Client: A lone tryptophan sits on a strand of my target site, beside a hydrophobic patch. The protein is the Halobacterial output domain-containing protein from Montyvirus.

Target: MNYTVTYYPPADADGQPFESRPVPTLDDALDIVMDDCERESVGITGIEREVDPETRNVHWGVVCDDGASYVIVKL

Starting minibinder: SREREREILDTLSHFVLTLVEDEEKAEEAVREARAALLAAPPISPEAAIEVFGSIDLERFGVSEEEFNFRHRLLKRVLLQ

The two are predicted to dock like this:
Amino acid sequence: MNYTVTYYPPADADGQPFESRPVPTLDDALDIVMDDCERESVGITGIEREVDPETRNVHWGVVCDDGASYVIVKL
Amino acid sequence: SREREREILDTLSHFVLTLVEDEEKAEEAVREARAALLAAPPISPEAAIEVFGSIDLERFGVSEEEFNFRHRLLKRVLLQ
Repeated sequence: MNYTVTYYPPADADGQPFESRPVPTLDDALDIVMDDCERESVGITGIEREVDPETRNVHWGVVCDDGASYVIVKL
Repeated sequence: SREREREILDTLSHFVLTLVEDEEKAEEAVREARAALLAAPPISPEAAIEVFGSIDLERFGVSEEEFNFRHRLLKRVLLQ
């Protein structure tokens, strides 16, 4: 179980970030993002990758067309 | 349309640029991917996905995990 997914609502929207349960693979994490986006009819516009300088954990940011984002973290 | 074709090319470039860790190799990979897509008109989502799928992972030092993740995401972005 090496990945978590955190949803960040658009900056101008009401709501708090929420985090998924851990999943074992990056494919599972991506499934969470894609299923949620499809359910909400939200488009995906891009991706960013970074390594947290303190923890060295890899982050993938999935950017949505409504200004929201999903961050996938490999633990 | 011309605008859509530009978006497809730019999206491919972004997905390739961020895939490869080494800056010089990333620029090389982007140039090759763009050239391949431009050489096979018309520019389409399917063509861009195929070009991405043909990236030489060993040459550019890319893990299969990172490649598969981006390949799936690229398909979603271009075909939605």

Consultant: Every structure and binding effect here is computed, not measured. Each variant is compared with the reference, the best design so far.

Client: What does p.Arg76Lys do to the binder?

Consultant: It ties with the reference in silico, so arginine stays. From binder helix 4, Arg76 hydrogen-bonds to the backbone of target Met34 and Val42 and touches Met34 and Ile44. Lysine keeps only the Met34 packing, though binder Arg72 now also reaches that methionine, perhaps compensating.

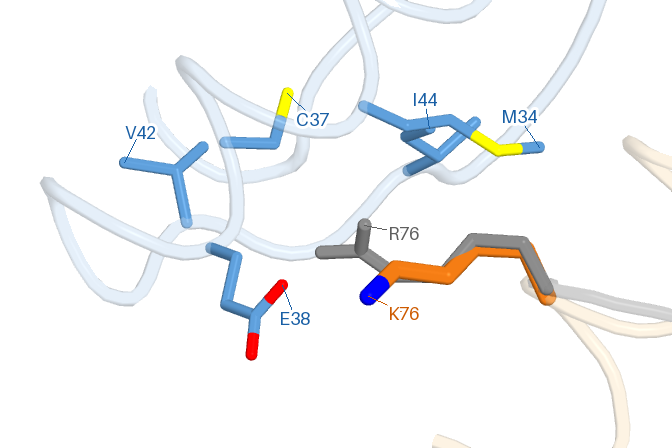
Here p.Arg76Lys appears near target Met34 and Val42, with the old side chain gray, the new orange and target residues blue. These views use one predicted model apiece and draw its polar contacts as dashes; the text goes by what most predictions agree on, which may be fewer bonds.

Client: And p.Phe15Arg + p.Arg76Glu?

Consultant: This variant underperforms badly in silico, with no reliable docking. Binder Phe15, in helix 1, normally rests on target Ile47, and glutamate cannot donate arginine's hydrogen bonds. Either substitution could be responsible.

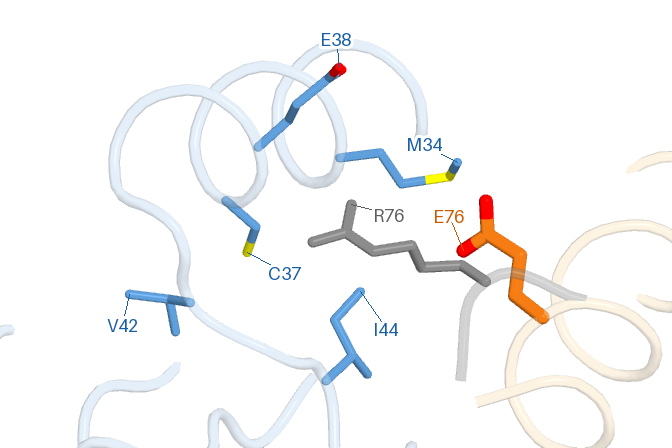
The p.Arg76Glu substitution beside target Met34, Glu38 and Val42.

Client: What about p.Glu66Arg?

Consultant: It underperforms by a wide margin, with no dependable predicted pose. Binder Glu66, in helix 4, forms a salt bridge with target Arg49 and a hydrogen bond to that tryptophan, Trp60. Arginine would presumably repel the first and cannot accept a bond from the second.

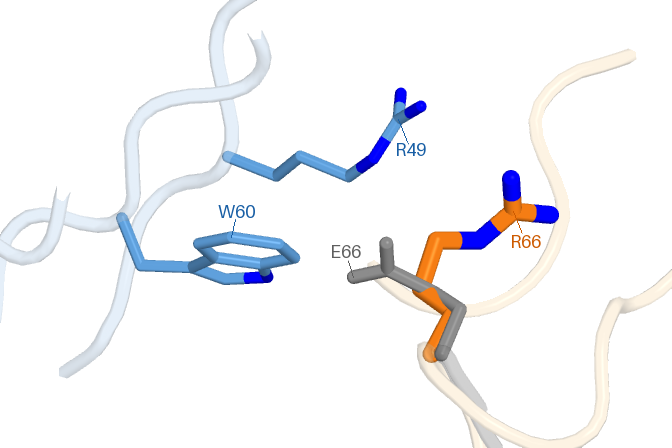
Target Arg49 and Trp60 with p.Glu66Arg.

Client: How does p.Glu66Gln + p.Phe69Val + p.Val77Leu fare?

Consultant: In silico it underperforms severely, and its placement is uncertain. Glutamine removes the charge facing target Arg49. Valine shortens binder Phe69, which nestles among target Leu26, Leu30, Ile47, Trp60 and Ile72, while leucine adds bulk at target Ile44. Their effects cannot be separated.

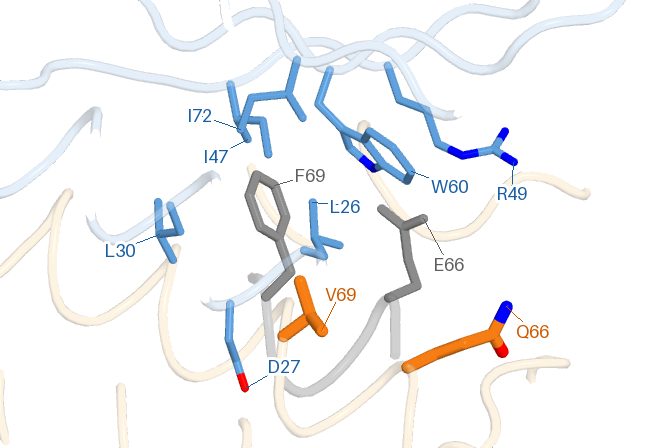
Overlaid on the earlier pose, p.Glu66Gln + p.Phe69Val near target Leu30, Arg49 and Trp60.

Client: And p.Thr18Ala + p.Phe69Ala + p.Arg72Lys?

Consultant: It greatly underperforms in silico. Binder Lys72 preserves the salt bridges to target Asp27 and Asp31, and binder position 18 only grazes the target either way. Binder Ala69 retains just Leu30 among its hydrophobic target partners, a plausible cause that this variant does not isolate.

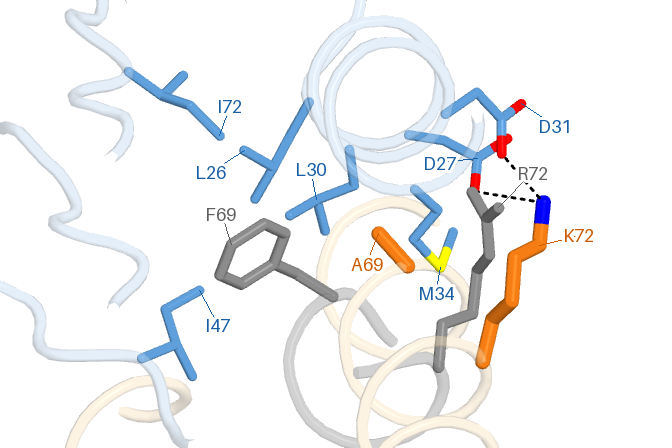
Target Asp27, Leu30 and Asp31 around p.Phe69Ala + p.Arg72Lys.

Client: What happens with p.Glu66Leu?

Consultant: The variant underperforms heavily in silico and finds no convincing pose. Leucine could cover target Trp60 but offers neither a hydrogen bond nor a charge for target Arg49, suggesting that packing alone is insufficient here.

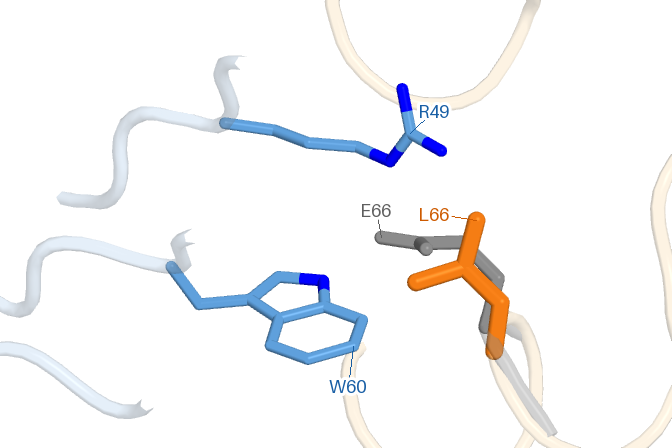
The p.Glu66Leu variant laid onto the earlier pose, by target Arg49 and Trp60.

Client: And p.Phe69Leu?

Consultant: It outperforms in silico and becomes the reference. Leucine gives up target Ile72 but still meets Leu26, Leu30, Ile47 and Trp60. Its branched chain may fit this largely aliphatic patch more comfortably than a rigid ring.

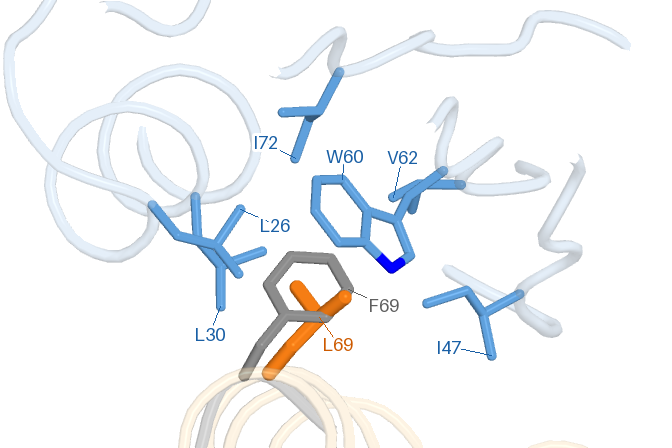
The p.Phe69Leu substitution among target Leu26, Leu30, Ile47 and Trp60.

Client: What does p.Ser63Glu do?

Consultant: It underperforms sharply in silico. Neither residue at this binder loop position holds a target contact, yet binder Leu73, Arg76 and Gln80 lose contacts with target Leu30, Val42 and Gly43, respectively. Perhaps serine helps position helix 4, which follows it.

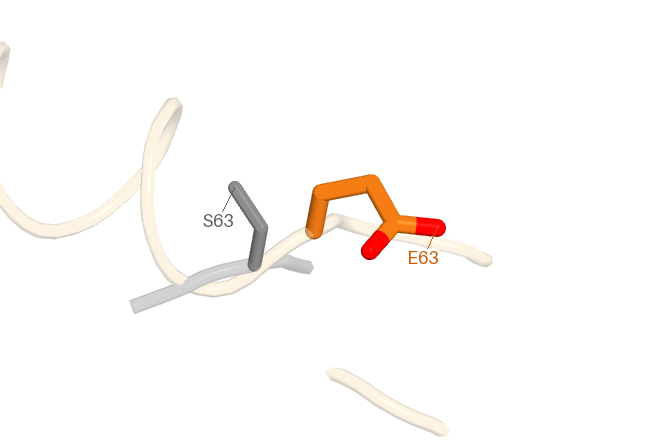
The p.Ser63Glu substitution, with no target residue close enough to draw.

Client: How about p.His14Arg + p.Glu24Arg?

Consultant: The pair comes out about level in silico and is not kept. Binder position 14 moves its hydrogen bond from the backbone of target Ile47 to that of Thr45, and binder Phe15 and Arg70 leave target Ile47. Position 24, in binder helix 2, has no lasting target contact either way.

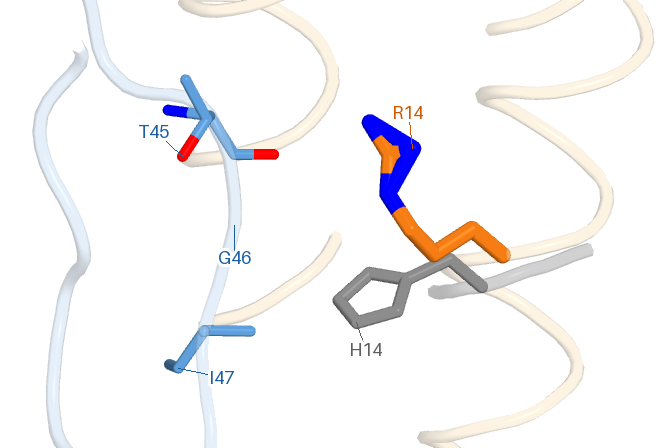
Target Thr45, Gly46 and Ile47 alongside p.His14Arg.

Client: And p.Asn68Asp + p.Leu73Ile?

Consultant: It underperforms drastically in silico, without a trustworthy pose. Binder Asn68 hydrogen-bonds to target Asp27, which aspartate would probably repel. Binder Leu73 sits among target Leu30, Met34, Ile44, Ile47 and Val62, where isoleucine's branch near the backbone might fit poorly. Either could matter.

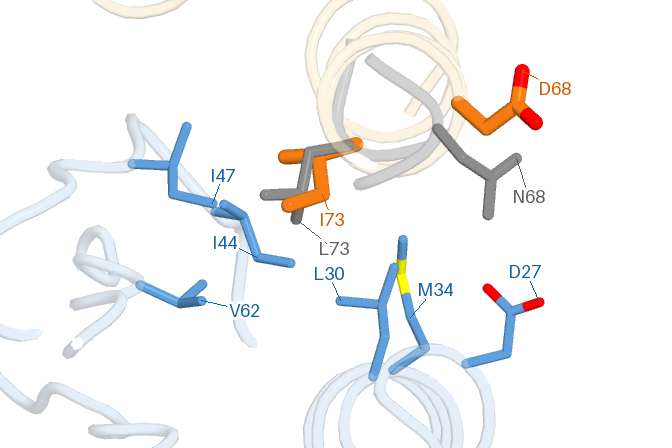
Target Asp27, Met34 and Ile44 with p.Asn68Asp + p.Leu73Ile.

Client: What comes of p.Val51Thr + p.Leu79Asn?

Consultant: This variant outperforms in silico, and both substitutions carry forward. They make binder helices 3 and 4 more polar, but neither position steadily touches the target before or after, so contacts do not explain the gain.

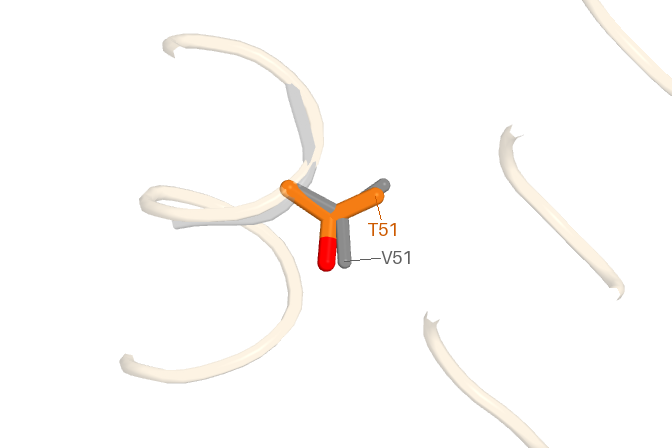
The p.Val51Thr substitution, with no target residue within drawing range.

Client: And p.Leu17Glu?

Consultant: In silico it roughly matches the reference, which stays. This position in binder helix 1 has no persistent target partner with either side chain, which may be why a charge is tolerated.

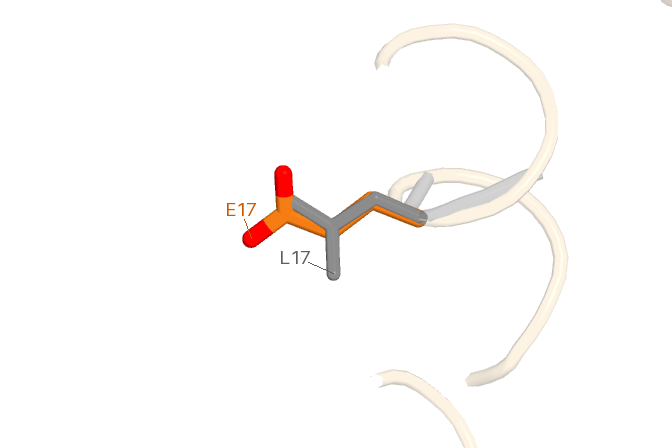
The p.Leu17Glu substitution, without nearby target residues to show.

Client: What about p.Glu7Arg + p.Val16Ile + p.Arg70Phe?

Consultant: Together they outperform in silico, giving a new reference. Binder Arg70 leans on target Ile47, whereas Phe70 reaches Trp60 too, plausibly a better match for that nonpolar surface. Binder Thr18 gains packing with target Glu48 and Arg49, and binder Glu66 with Arg49, while binder Arg76 loses its hydrogen bond to target Met34. The helix 1 substitutions make no steady target contacts, but may still contribute.

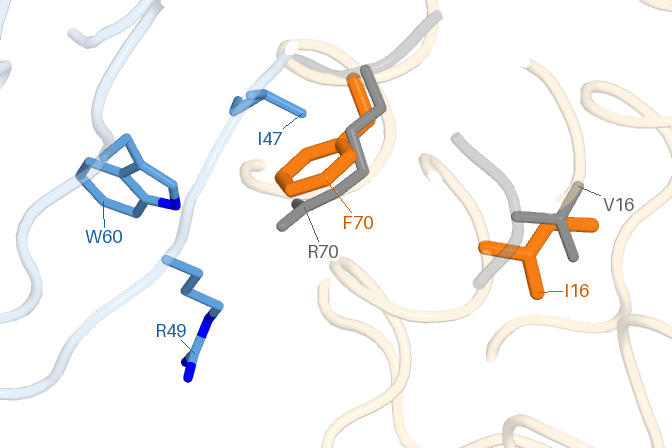
A view of p.Val16Ile + p.Arg70Phe with target Ile47, Arg49 and Trp60.

Client: And p.Arg76Trp + p.Gln80Asp?

Consultant: That underperforms in silico. Tryptophan still covers target Met34 and Ile44 but drops the hydrogen bond to Val42. At the binder's tip, aspartate loses glutamine's bond to target Ile44 and merely brushes Gly43. Losing these bonds to the target backbone is a likely cost.

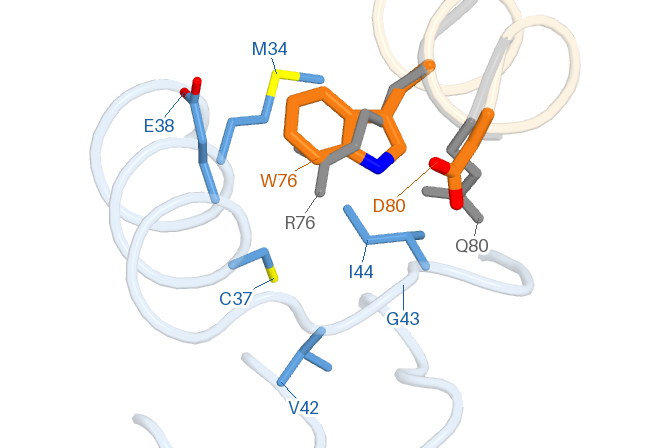
Target Met34, Val42, Gly43 and Ile44 around p.Arg76Trp + p.Gln80Asp.

Client: How does p.His14Tyr + p.Arg72Asn + p.Arg76Val compare?

Consultant: It underperforms the reference in silico. Tyrosine keeps the backbone bond to target Ile47. However, asparagine forfeits the salt bridges to target Asp27 and Asp31, valine loses the bond to target Val42, and binder Asn68 releases target Asp27. The polar losses probably matter, since valine preserves the packing at its position.

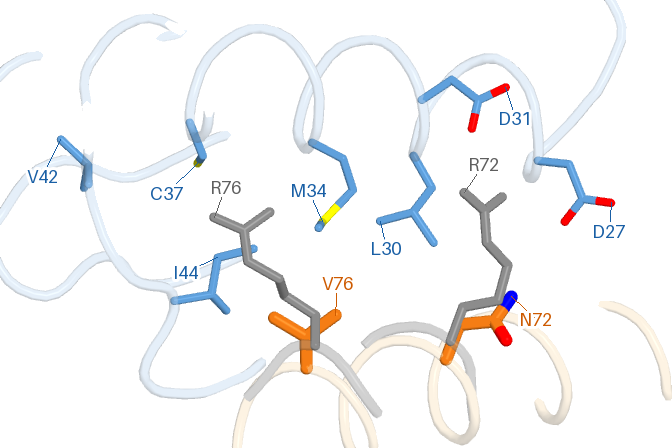
A view of p.Arg72Asn + p.Arg76Val by target Asp27, Asp31 and Met34.

Client: And p.His14Tyr + p.Glu66Trp + p.Gln80Ala?

Consultant: It underperforms markedly, with no credible complex predicted. Tryptophan removes the charge paired with target Arg49, and alanine lacks the amide that reaches target Ile44. The earlier single substitutions make binder position 66 the leading suspect.

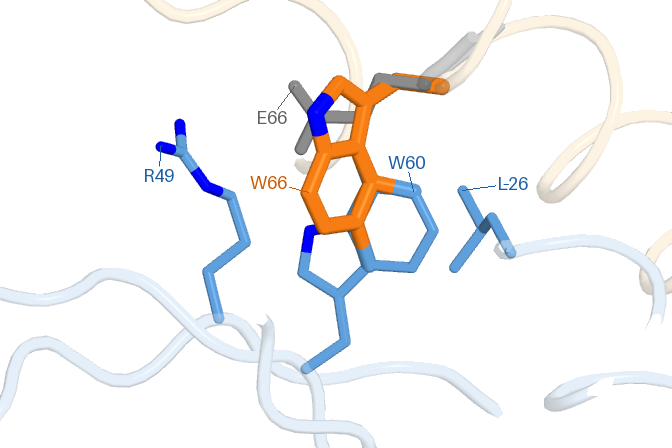
The p.Glu66Trp substitution near target Leu26, Arg49 and Trp60.

Client: What of p.Leu69Lys + p.Leu73Pro + p.Arg76Glu?

Consultant: In silico it underperforms steeply, leaving the pose unresolved. Lysine brings charge to the hydrophobic patch, proline may break binder helix 4, and glutamate cannot donate a bond to target Val42. Any of these might suffice.

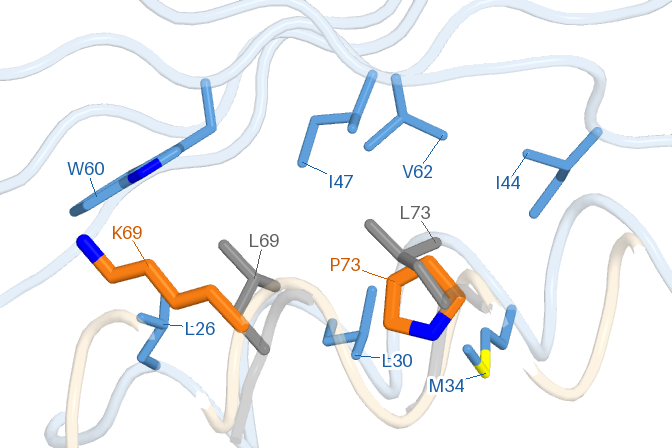
Superimposed on the earlier pose, p.Leu69Lys + p.Leu73Pro by target Leu30, Ile47 and Trp60.

Client: And p.Leu69Ala?

Consultant: It underperforms by a large margin in silico. Alanine keeps target Leu26 but loses Leu30, Ile47 and Trp60. Binder Glu65 also loses its salt bridge to target Lys74, and binder Glu66 its hydrogen bond to target Trp60. New hydrogen bonds from binder Thr18 and Leu19 apparently cannot offset an underfilled patch.

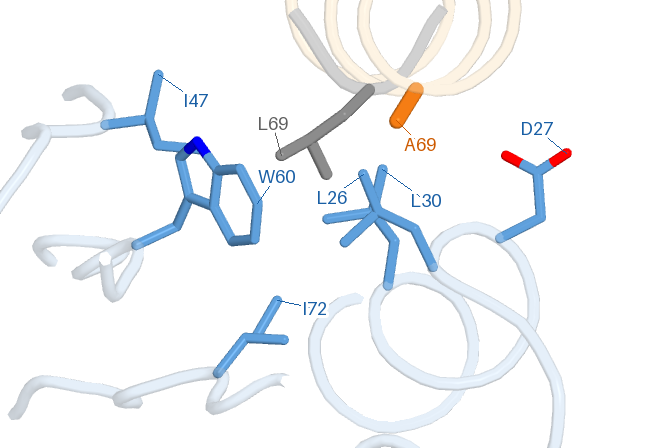
Target Leu26, Leu30, Ile47 and Trp60 surrounding p.Leu69Ala.

Client: How about p.Glu65Ile + p.Leu73Trp?

Consultant: The pair strongly underperforms in silico and cannot be placed reliably. Isoleucine cannot reproduce binder Glu65's polar links to target Tyr3 and Lys74, and tryptophan may be too large for leucine's space between target Met34 and Ile47. Neither effect is isolated.

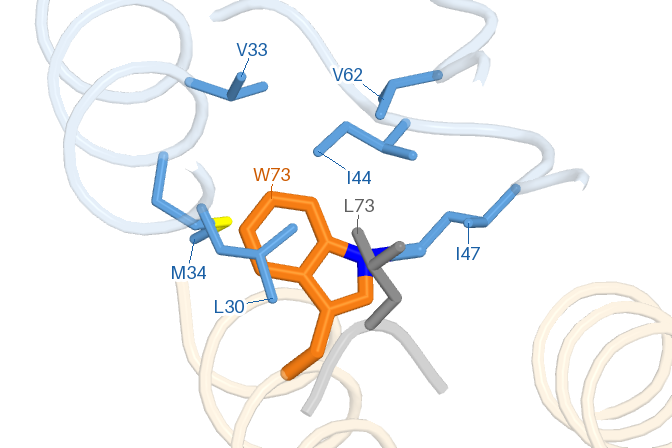
The p.Leu73Trp substitution amid target Leu30, Met34, Ile44 and Ile47.

Client: Which design is best overall?

Consultant: The one carrying p.Glu7Arg + p.Val16Ile + p.Val51Thr + p.Phe69Leu + p.Arg70Phe + p.Leu79Asn. It far outperforms the start in silico, with a confidently predicted interface.

Its sequence: SRERERRILDTLSHFILTLVEDEEKAEEAVREARAALLAAPPISPEAAIETFGSIDLERFGVSEEEFNLFHRLLKRVLNQ

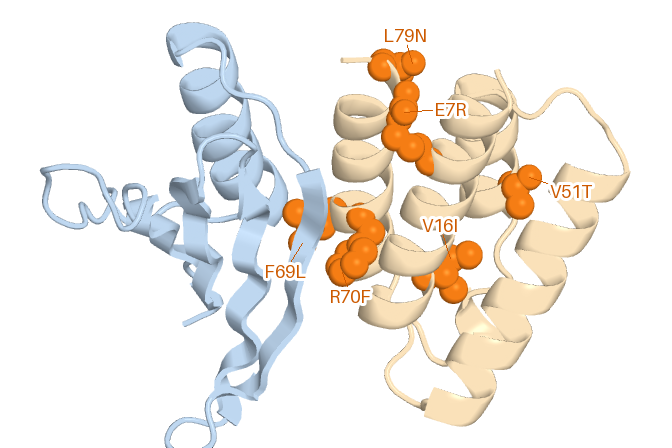
The final complex, with the target pale blue, the binder pale orange and side chains that differ from the start as orange spheres.

Client: So what does this target want from a binder?

Consultant: The predictions favor a helix with a hydrophobic center. Binder Leu69, Phe70, Leu73 and Val77 cover the patch around target Leu30, Ile44, Ile47 and Trp60. At binder position 69, leucine does better than phenylalanine, and alanine appears too small.

Around that center they favor matched charges: binder Glu66 at target Arg49 and Trp60, binder Glu65 at target Lys74, and binder Arg72 at target Asp27 and Asp31. Of these, only Glu66 is tested alone. Binder His14, Arg76 and Gln80 add hydrogen bonds to the target backbone, although lysine is tolerated at 76.

They argue against replacing binder Glu66, shrinking Leu69 or putting glutamate in place of Ser63. On the weaker evidence of combined substitutions, they also discourage reshaping binder Leu73 or stripping polar contacts from the rim.